# Mutations at the interface of a minibinder with a DUF1223 protein

The target was a DUF1223 domain-containing protein from Rhodobacterales.

Target sequence: MRVFKDAALAMGMMIGAATIGLQATSVSAGPITSPVVIELYTSQGCSSCPPADELLAELASHEDVLPLALHVDYWDYIGWKDEFASPAYTNRQKGYAHVGQRRMIYTPQMVIMGREDVVGANVPAVTSLLKKYNDTPAPIAMQLYDEGDSVRLTATAVQELQEGVPHFVQLVRYAPMRTVSIKRGELAGHTLDYANVVSTLEVIHQWDGTGELDLSVSLDDELRSALLIQAGPYGPIVGAAKLD

Starting binder sequence: MREIRRIRFFRELPAMEPFLDLDGNALFVFSDGSIYSDSDDDDDEDFVEEVLEFLEENYGYEEL

This is the structural model for those sequences.
Amino acid sequence: MRVFKDAALAMGMMIGAATIGLQATSVSAGPITSPVVIELYTSQGCSSCPPADELLAELASHEDVLPLALHVDYWDYIGWKDEFASPAYTNRQKGYAHVGQRRMIYTPQMVIMGREDVVGANVPAVTSLLKKYNDTPAPIAMQLYDEGDSVRLTATAVQELQEGVPHFVQLVRYAPMRTVSIKRGELAGHTLDYANVVSTLEVIHQWDGTGELDLSVSLDDELRSALLIQAGPYGPIVGAAKLD
Amino acid sequence: MREIRRIRFFRELPAMEPFLDLDGNALFVFSDGSIYSDSDDDDDEDFVEEVLEFLEENYGYEEL
Repeated sequence: MRVFKDAALAMGMMIGAATIGLQATSVSAGPITSPVVIELYTSQGCSSCPPADELLAELASHEDVLPLALHVDYWDYIGWKDEFASPAYTNRQKGYAHVGQRRMIYTPQMVIMGREDVVGANVPAVTSLLKKYNDTPAPIAMQLYDEGDSVRLTATAVQELQEGVPHFVQLVRYAPMRTVSIKRGELAGHTLDYANVVSTLEVIHQWDGTGELDLSVSLDDELRSALLIQAGPYGPIVGAAKLD
Repeated sequence: MREIRRIRFFRELPAMEPFLDLDGNALFVFSDGSIYSDSDDDDDEDFVEEVLEFLEENYGYEEL
């Protein structure tokens, strides 16, 4: 009778409702293209910085670029404390200078892919470097898997990575936009918008560049998140992923 | 601070720009072309030269 047919279909559906695995599994977002990473070292106290801050904000609308603003702490003497500043970002800037055999740090500076040092307001130079790195095949292949409140990343080397160098997987949390009314210093009286203001940057994992990198990252309720995969301290960025 | 150089820029700078070495010593560059060190001691000549090279490349100047 209809009940026995329904019972047989229900049993088949209970076996086929081994879709339990489908309910528990993450949905793959698939392969991603690594964006070109720009680290802008800047400050609210820096009167030469607004043109570079504006360029960074424009680049934030481009899917193939990950532009990040890192506020340094050495402008506070001007009488305005930059609330986004951290000595950690100044130390990172010094690390890039040291590895690059440079003796000074300055603002506005862009560091592109952990390799290129360029004045942040130099639009032609920045544009040329973006094209260079967009035309360069990434040395790692990456996939993202949307897991709801977290994202899983897998990565493998498709070109040989530098041997004997730890690759740091760095989690960046950043605010897409911050607006500040500056009341003292050289920019007193200006209201400025800052794009992609880095709030935290932390090494969460080390990868030797062999086998599959596989990790999950919890997303933040308010900040956007990205991963940077960097060869050694302050060396080349071999890949990056926007997580949201 | 002590004045260590005076130059003439071909382009106008903002009011003041600090340049730091890796040890945290600073040069302060003013729009009038004066350059001050925050150190009481002799400055690292390689650091000073690197700042001057940066200023020439980005703004252009001549010595006074």

All structures and outcomes described here were computed, and no affinity was measured.

## The binder's position 22 loop and helix

The first candidate combined Leu22Arg, Asp44Glu and Val51His. Binder Leu22 had rested against target Lys94, His98 and Arg103, Asp44 had grazed target Arg103, and Val51 had touched target Met104. The combination was predicted to weaken binding greatly, and no reliable complex emerged. An arginine among basic target residues or a polar ring beside methionine could each have been unfavorable.

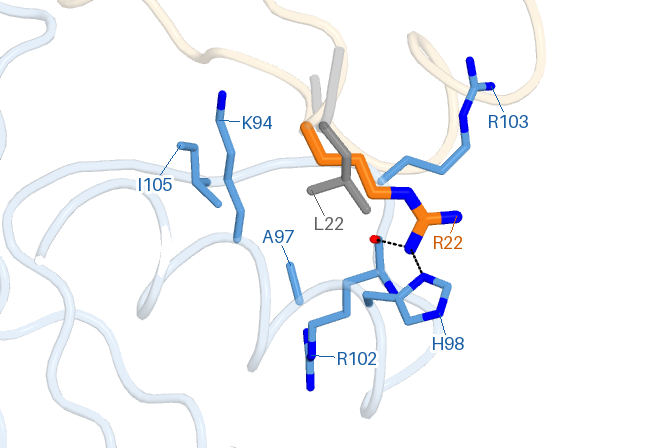
Leu22Arg near target Lys94, His98 and Arg103, with the old side chain in gray, the new one in orange and target residues in blue. Only one of the repeated predictions is pictured each time, with dashes for its possible hydrogen bonds; only those that persist from model to model count as bonds in the text.

Leu22Gln, Phe28Met and Glu50Ala came next. Besides the Leu22 contacts, these involved binder Phe28 against target Tyr77, and Glu50, which lay along target Arg102, Arg103 and Met104 and hydrogen-bonded to the Arg103 backbone. The candidate came out behind in the prediction. Gln22 bonded to the target's Lys94 backbone but left His98 and Arg103, Met28 kept Tyr77, and Ala50 lost its hydrogen bond and most of its reach. Thinner coverage around target Arg103 may have contributed.

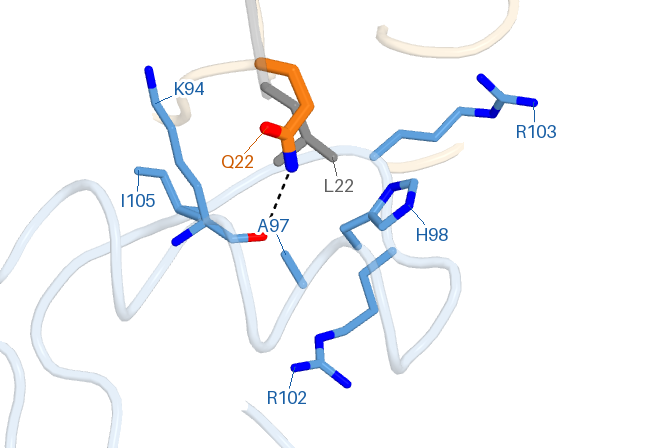
Leu22Gln beside target Lys94, His98 and Arg103.

Phe54Ile altered a single helix residue, whose ring had covered target Met104, Tyr106 and Val119. The result was expected to be a much weaker binder, with no dependable placement on the target. Since isoleucine is also hydrophobic, this patch probably needed the size or flat shape of the ring.

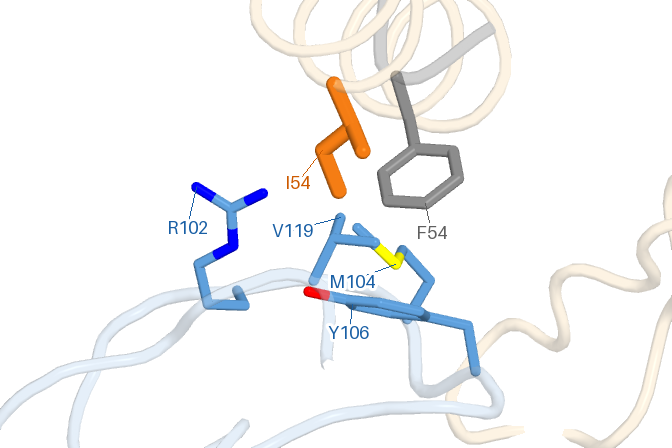
Phe54Ile with target Met104, Tyr106 and Val119.

## The binder's second strand

Arg6Lys, Ala15Lys and Glu17Asp were introduced together. Binder Arg6 had no persistent target contact, Ala15 touched target Glu186, and Glu17 hydrogen-bonded to target Ser48. This set was predicted to strengthen binding and became the parent sequence. Lys6 stayed clear of the target, while Lys15 met target Ser47. Asp17 touched target Cys46 and bonded to the side chains and backbone of Ser47 and Ser48, and binder Leu22 gained backbone hydrogen bonds with target Lys94 and Arg103. The shorter acid may have fitted the serine loop better, although its effect was not isolated.

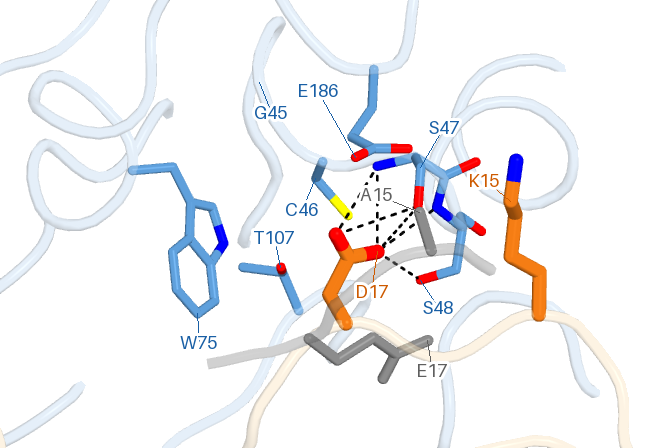
Glu17Asp and Ala15Lys near target Cys46, Ser47, Ser48 and Glu186.

The next candidate carried Asp17Val, Leu20Phe and Val51Leu. In the parent sequence, Asp17 held the serine loop, Val51 touched target Met104, and Leu20 contacted target Tyr74, Trp75 and Ile105, pairing with the Ile105 backbone. The mutations were predicted to weaken binding. Val17, whose side chain cannot hydrogen-bond, had no lasting contact. Phe20 kept the backbone pairing but lost Trp75, and Leu51 stayed on Met104. Either of the first two changes could have been responsible.

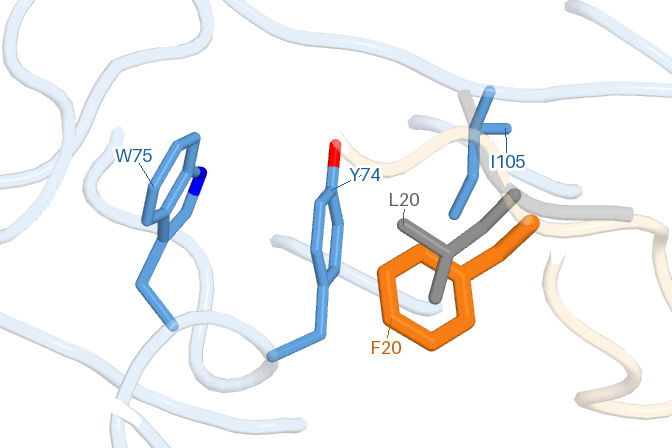
Leu20Phe against target Tyr74, Trp75 and Ile105.

Pro18Ile replaced a strand proline that had touched only target Trp75. It came out ahead in the prediction and was carried forward. Ile18 reached target Tyr74 and Ile78 as well as Trp75, although binder Asp17 gave up part of its hold on the serine loop. Isoleucine favors strands and offers more nonpolar surface, which probably suited this hydrophobic cluster.

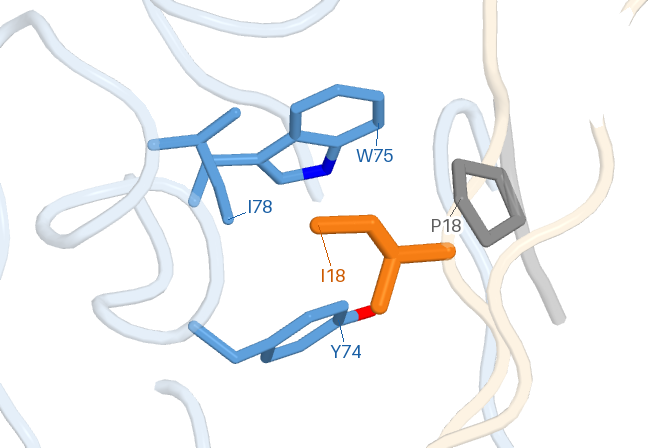
Pro18Ile at target Tyr74, Trp75 and Ile78.

Ile18Leu was then combined with Asp23Leu and Asp46Tyr. Binder Ile18 occupied that cluster, Asp23 brushed target Lys94, and Asp46 lay against target Arg103. Predicted binding was essentially unchanged, and the parent sequence was retained. Leu18 kept Tyr74 and Trp75, while binder Phe28 picked up target Ile78. Leu23 made no regular contact, and Tyr46 remained on Arg103. A similarly sized aliphatic residue thus seemed acceptable at position 18.

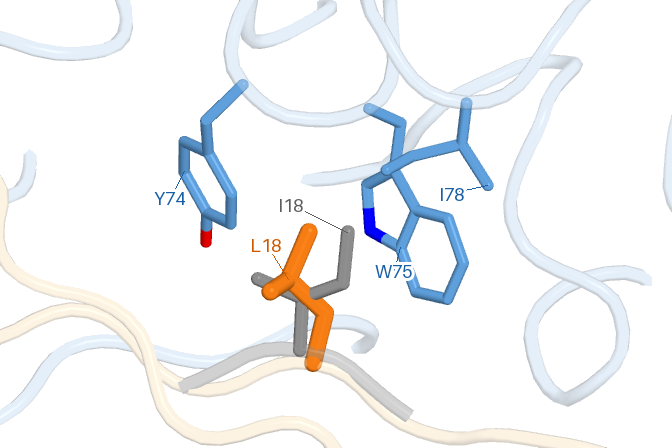
Ile18Leu beside target Tyr74, Trp75 and Ile78.

Met16Phe, Gly24Gln and Phe47Tyr followed. Binder Met16 had contacted target Trp75 and Ile78, Gly24 had skimmed Lys94, and Phe47 had leaned on Met104. The candidate fell far behind in the prediction. All three replacements kept their partners and Phe16 added target Glu186, while binder Ile18 lost target Tyr74. These modest shifts did not explain so large a drop.

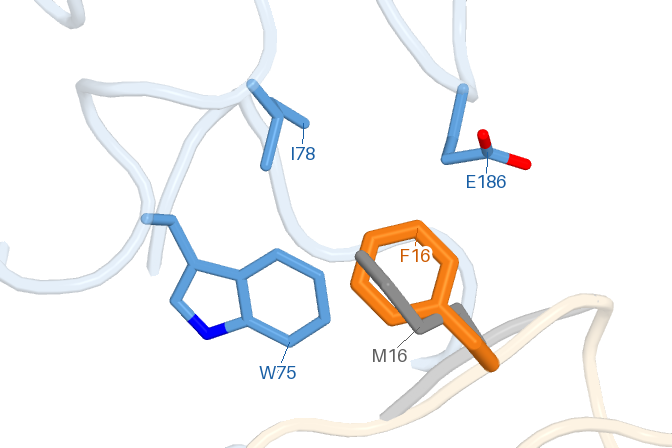
Met16Phe with target Trp75, Ile78 and Glu186.

Leu20Phe was next made alone, at a residue that touched target Tyr74 and Ile105 and paired with the Ile105 backbone. It was predicted to weaken binding sharply. Phe20 preserved those interactions, but binder Ile18 lost target Tyr74 and Lys15 lost target Glu186. The bulkier ring may have displaced the strand, and may also have contributed to the earlier loss involving this mutation.

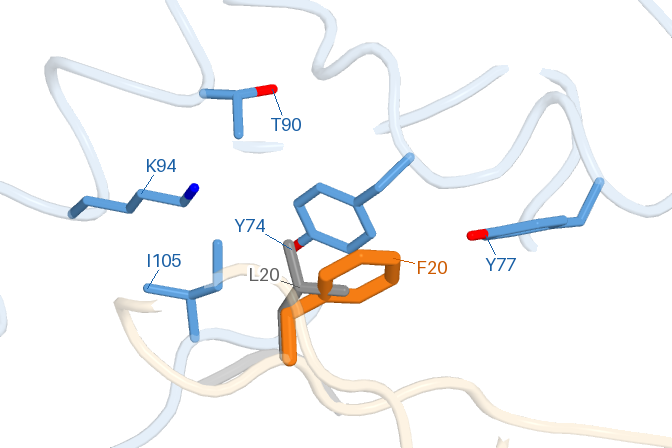
Leu20Phe among target Tyr74, Tyr77, Lys94 and Ile105.

## The target's serine loop and neighboring surfaces

Asp17Asn was accompanied by Val51Tyr and Phe54Tyr. Binder Asp17 had hydrogen-bonded to target Ser48, while Val51 and Phe54 shared target Met104, with Phe54 extending to Tyr106 and Val119. This candidate was expected to bind far more weakly, and its position on the target could not be modelled with confidence. The tyrosines may have crowded the Met104 patch, though the lost charge at position 17 could not be excluded.

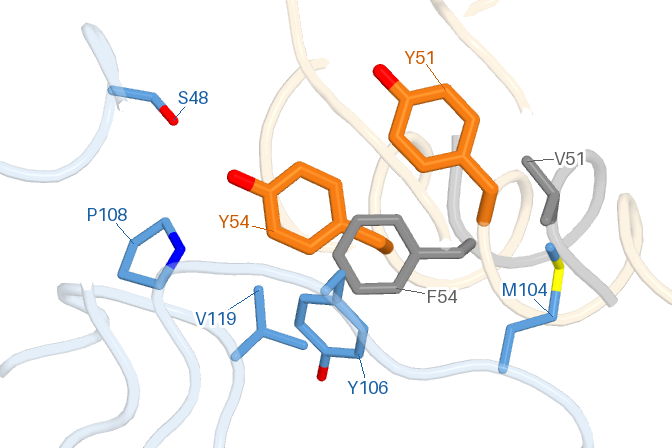
Phe54Tyr and Val51Tyr near target Met104, Tyr106 and Val119.

Another candidate joined Asp17Ile, Asp46Glu and Val51Leu, at residues that had contacted target Ser48, Arg103 and Met104, respectively. The prediction placed it far behind the parent sequence. Ile17 made no hydrogen bond and only grazed target Ser48, Trp75 and Thr107, while Leu51 scarcely reached Met104. Binder Glu46 and Glu50 formed salt bridges with target Arg103 as Asp44 lost its own. The new ion pairs apparently could not offset a poorer fit elsewhere.

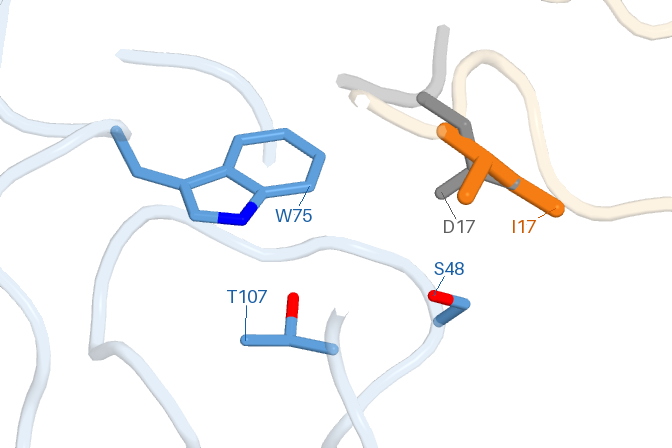
Asp17Ile near target Ser48, Trp75 and Thr107.

Lys6Arg, Glu12Pro and Asp17Gln were examined together. Of the original residues, only Asp17 engaged the target consistently, through Ser48. The candidate came out level in the prediction and was not adopted. Gln17 kept the hydrogen bond, and Arg6 and Pro12 stayed off the interface. This suggested that a negative charge was not essential at position 17.

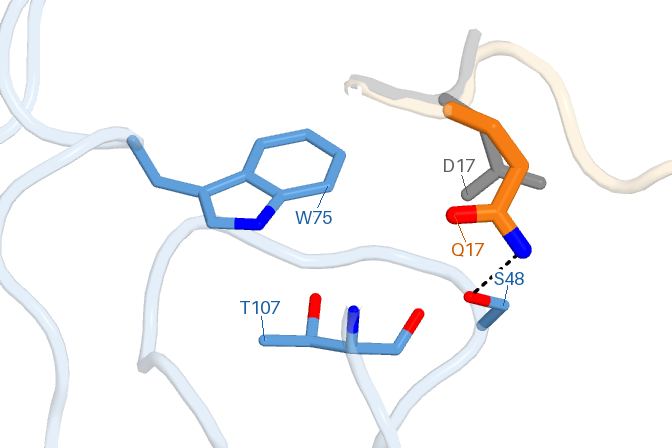
Asp17Gln near target Ser48, Trp75 and Thr107.

Leu13Phe, Met16Leu and Asp43Val were then applied. Binder Met16 had touched target Trp75 and Ile78, whereas Leu13 and Asp43 had no stable partners on the target. The result was expected to be a stronger binder and became the parent sequence. Leu16 retained only Trp75, Phe13 and Val43 made no sustained contact, and binder Asp44 lost its salt bridge to target Arg103. The contacts offered no explanation for the gain.

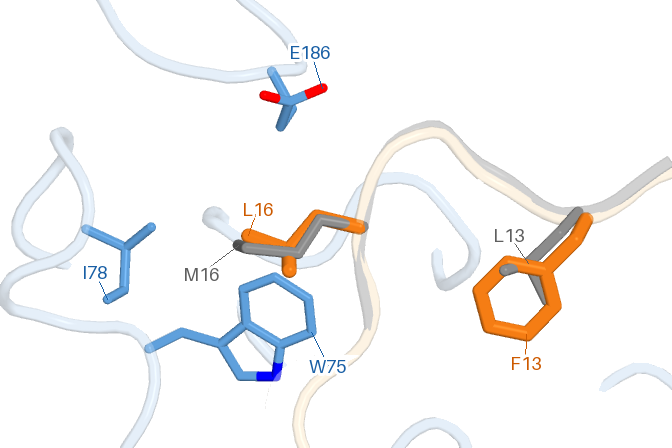
Met16Leu and Leu13Phe, shown with target Trp75, Ile78 and Glu186.

## The target's Arg103–Met104 loop and Trp75 cluster

Leu22Met, Phe47Tyr and Phe54Tyr altered the leucine on target Lys94, His98 and Arg103 and both helix rings on target Met104. Together they were predicted to weaken binding substantially. Met22 left His98 and reached target Ala97 and Met104, Tyr47 added Arg103, and Tyr54 kept Met104, Tyr106 and Val119. Placing hydroxyl groups on a largely nonpolar patch may have been costly, but neither tyrosine was tested alone.

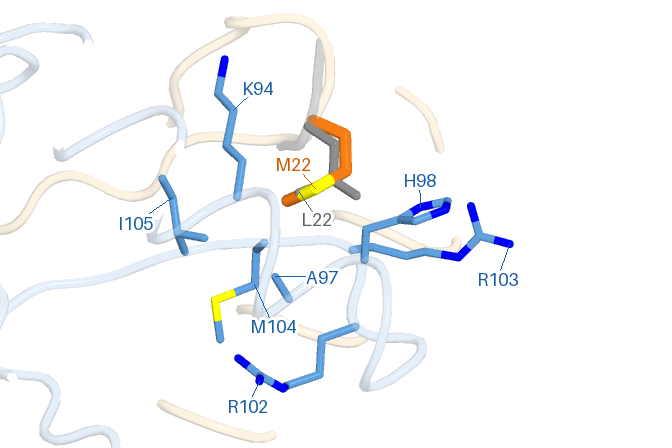
Leu22Met among target Lys94, Ala97, His98, Arg103 and Met104.

Asp46Ser changed a helix residue that, in this parent sequence, formed a salt bridge with target Arg103. Predicted binding stayed about the same, and Asp46 was kept. Ser46 still touched the arginine and hydrogen-bonded to it, so a neutral polar contact appeared sufficient.

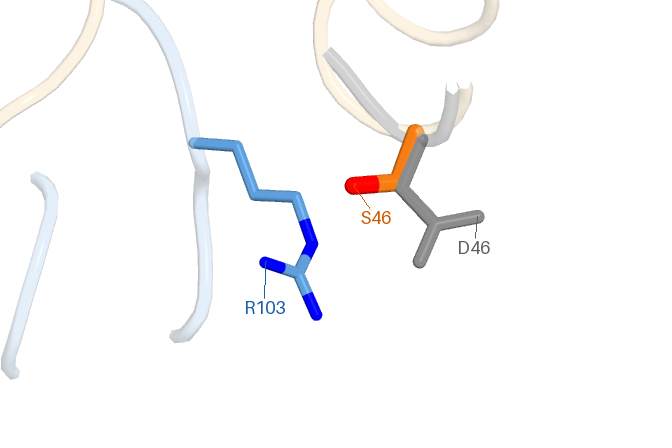
Asp46Ser next to target Arg103.

Glu50Gln neutralized the residue that spanned target Arg102, Arg103 and Met104 and bonded to the Arg103 backbone. It came out neither ahead nor behind in the prediction, leaving the parent sequence in place. Gln50 lost Met104 but kept both arginines and the hydrogen bond, while binder Asp44 regained its salt bridge to target Arg103. Length and hydrogen bonding probably mattered more than charge here.

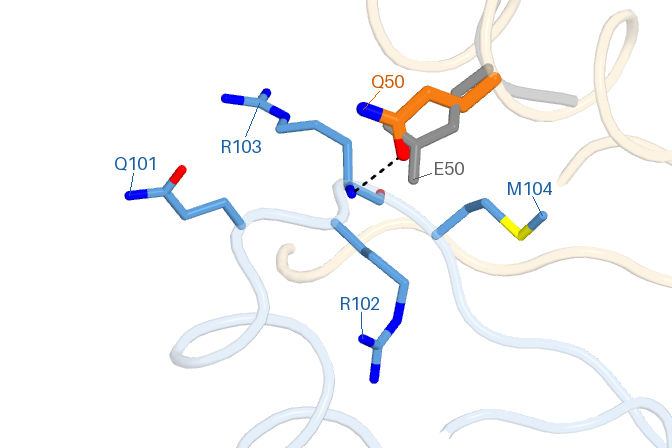
Glu50Gln along target Arg102, Arg103 and Met104.

Ile18Ala shortened the side chain resting on target Trp75 and Ile78. This candidate was expected to be a far weaker binder. Ala18 touched only Trp75, and new contacts from binder Leu16 to target Ser47 and Glu186 did not compensate. Because Leu18 had also missed Ile78 without a predicted penalty, the likely cause was the overall loss of nonpolar bulk.

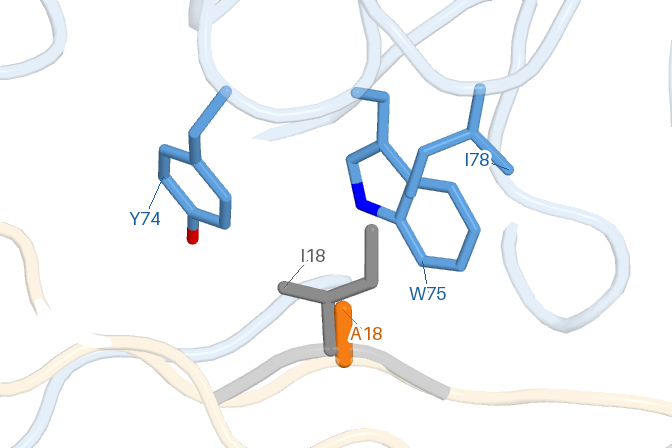
Ile18Ala at target Tyr74, Trp75 and Ile78.

## What the target favored

The best design carried Arg6Lys, Leu13Phe, Ala15Lys, Met16Leu, Glu17Asp, Pro18Ile and Asp43Val. Its interface was modelled confidently, and it was predicted to bind much more strongly than the starting design.

Final binder sequence: MREIRKIRFFREFPKLDIFLDLDGNALFVFSDGSIYSDSDDDVDEDFVEEVLEFLEENYGYEEL

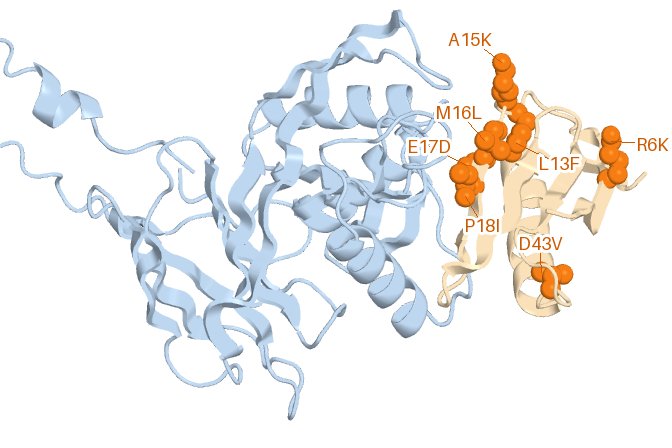
The final complex, with the target in pale blue, the binder in pale orange and side chains that differ from the start as orange spheres.

The predictions favored hydrophobic residues of the right size along the binder's second strand. Position 18 called for isoleucine, or possibly leucine, against target Trp75 and its neighbors, rather than proline or alanine. Position 20 favored leucine over phenylalanine where the strand paired with target Ile105. Beyond it, Leu22 rested on target Lys94, His98 and Arg103.

Target Met104 was the other center of the interface, surrounded by binder Phe19, Phe47, Val51 and Phe54. The predictions argued against replacing Phe54 with isoleucine. Tyrosine at 47 or 54, larger residues at 51 and replacements for Leu22 also appeared only in candidates with weaker predicted binding, though always alongside other mutations.

At the polar edges, the predictions favored hydrogen bonding without requiring a particular charge. Aspartate or glutamine suited binder position 17 near target Ser48, whereas candidates with valine or isoleucine there fell behind. Beside target Arg103, position 46 accepted aspartate or serine, and position 50 accepted glutamate or glutamine, both long enough to reach the target backbone.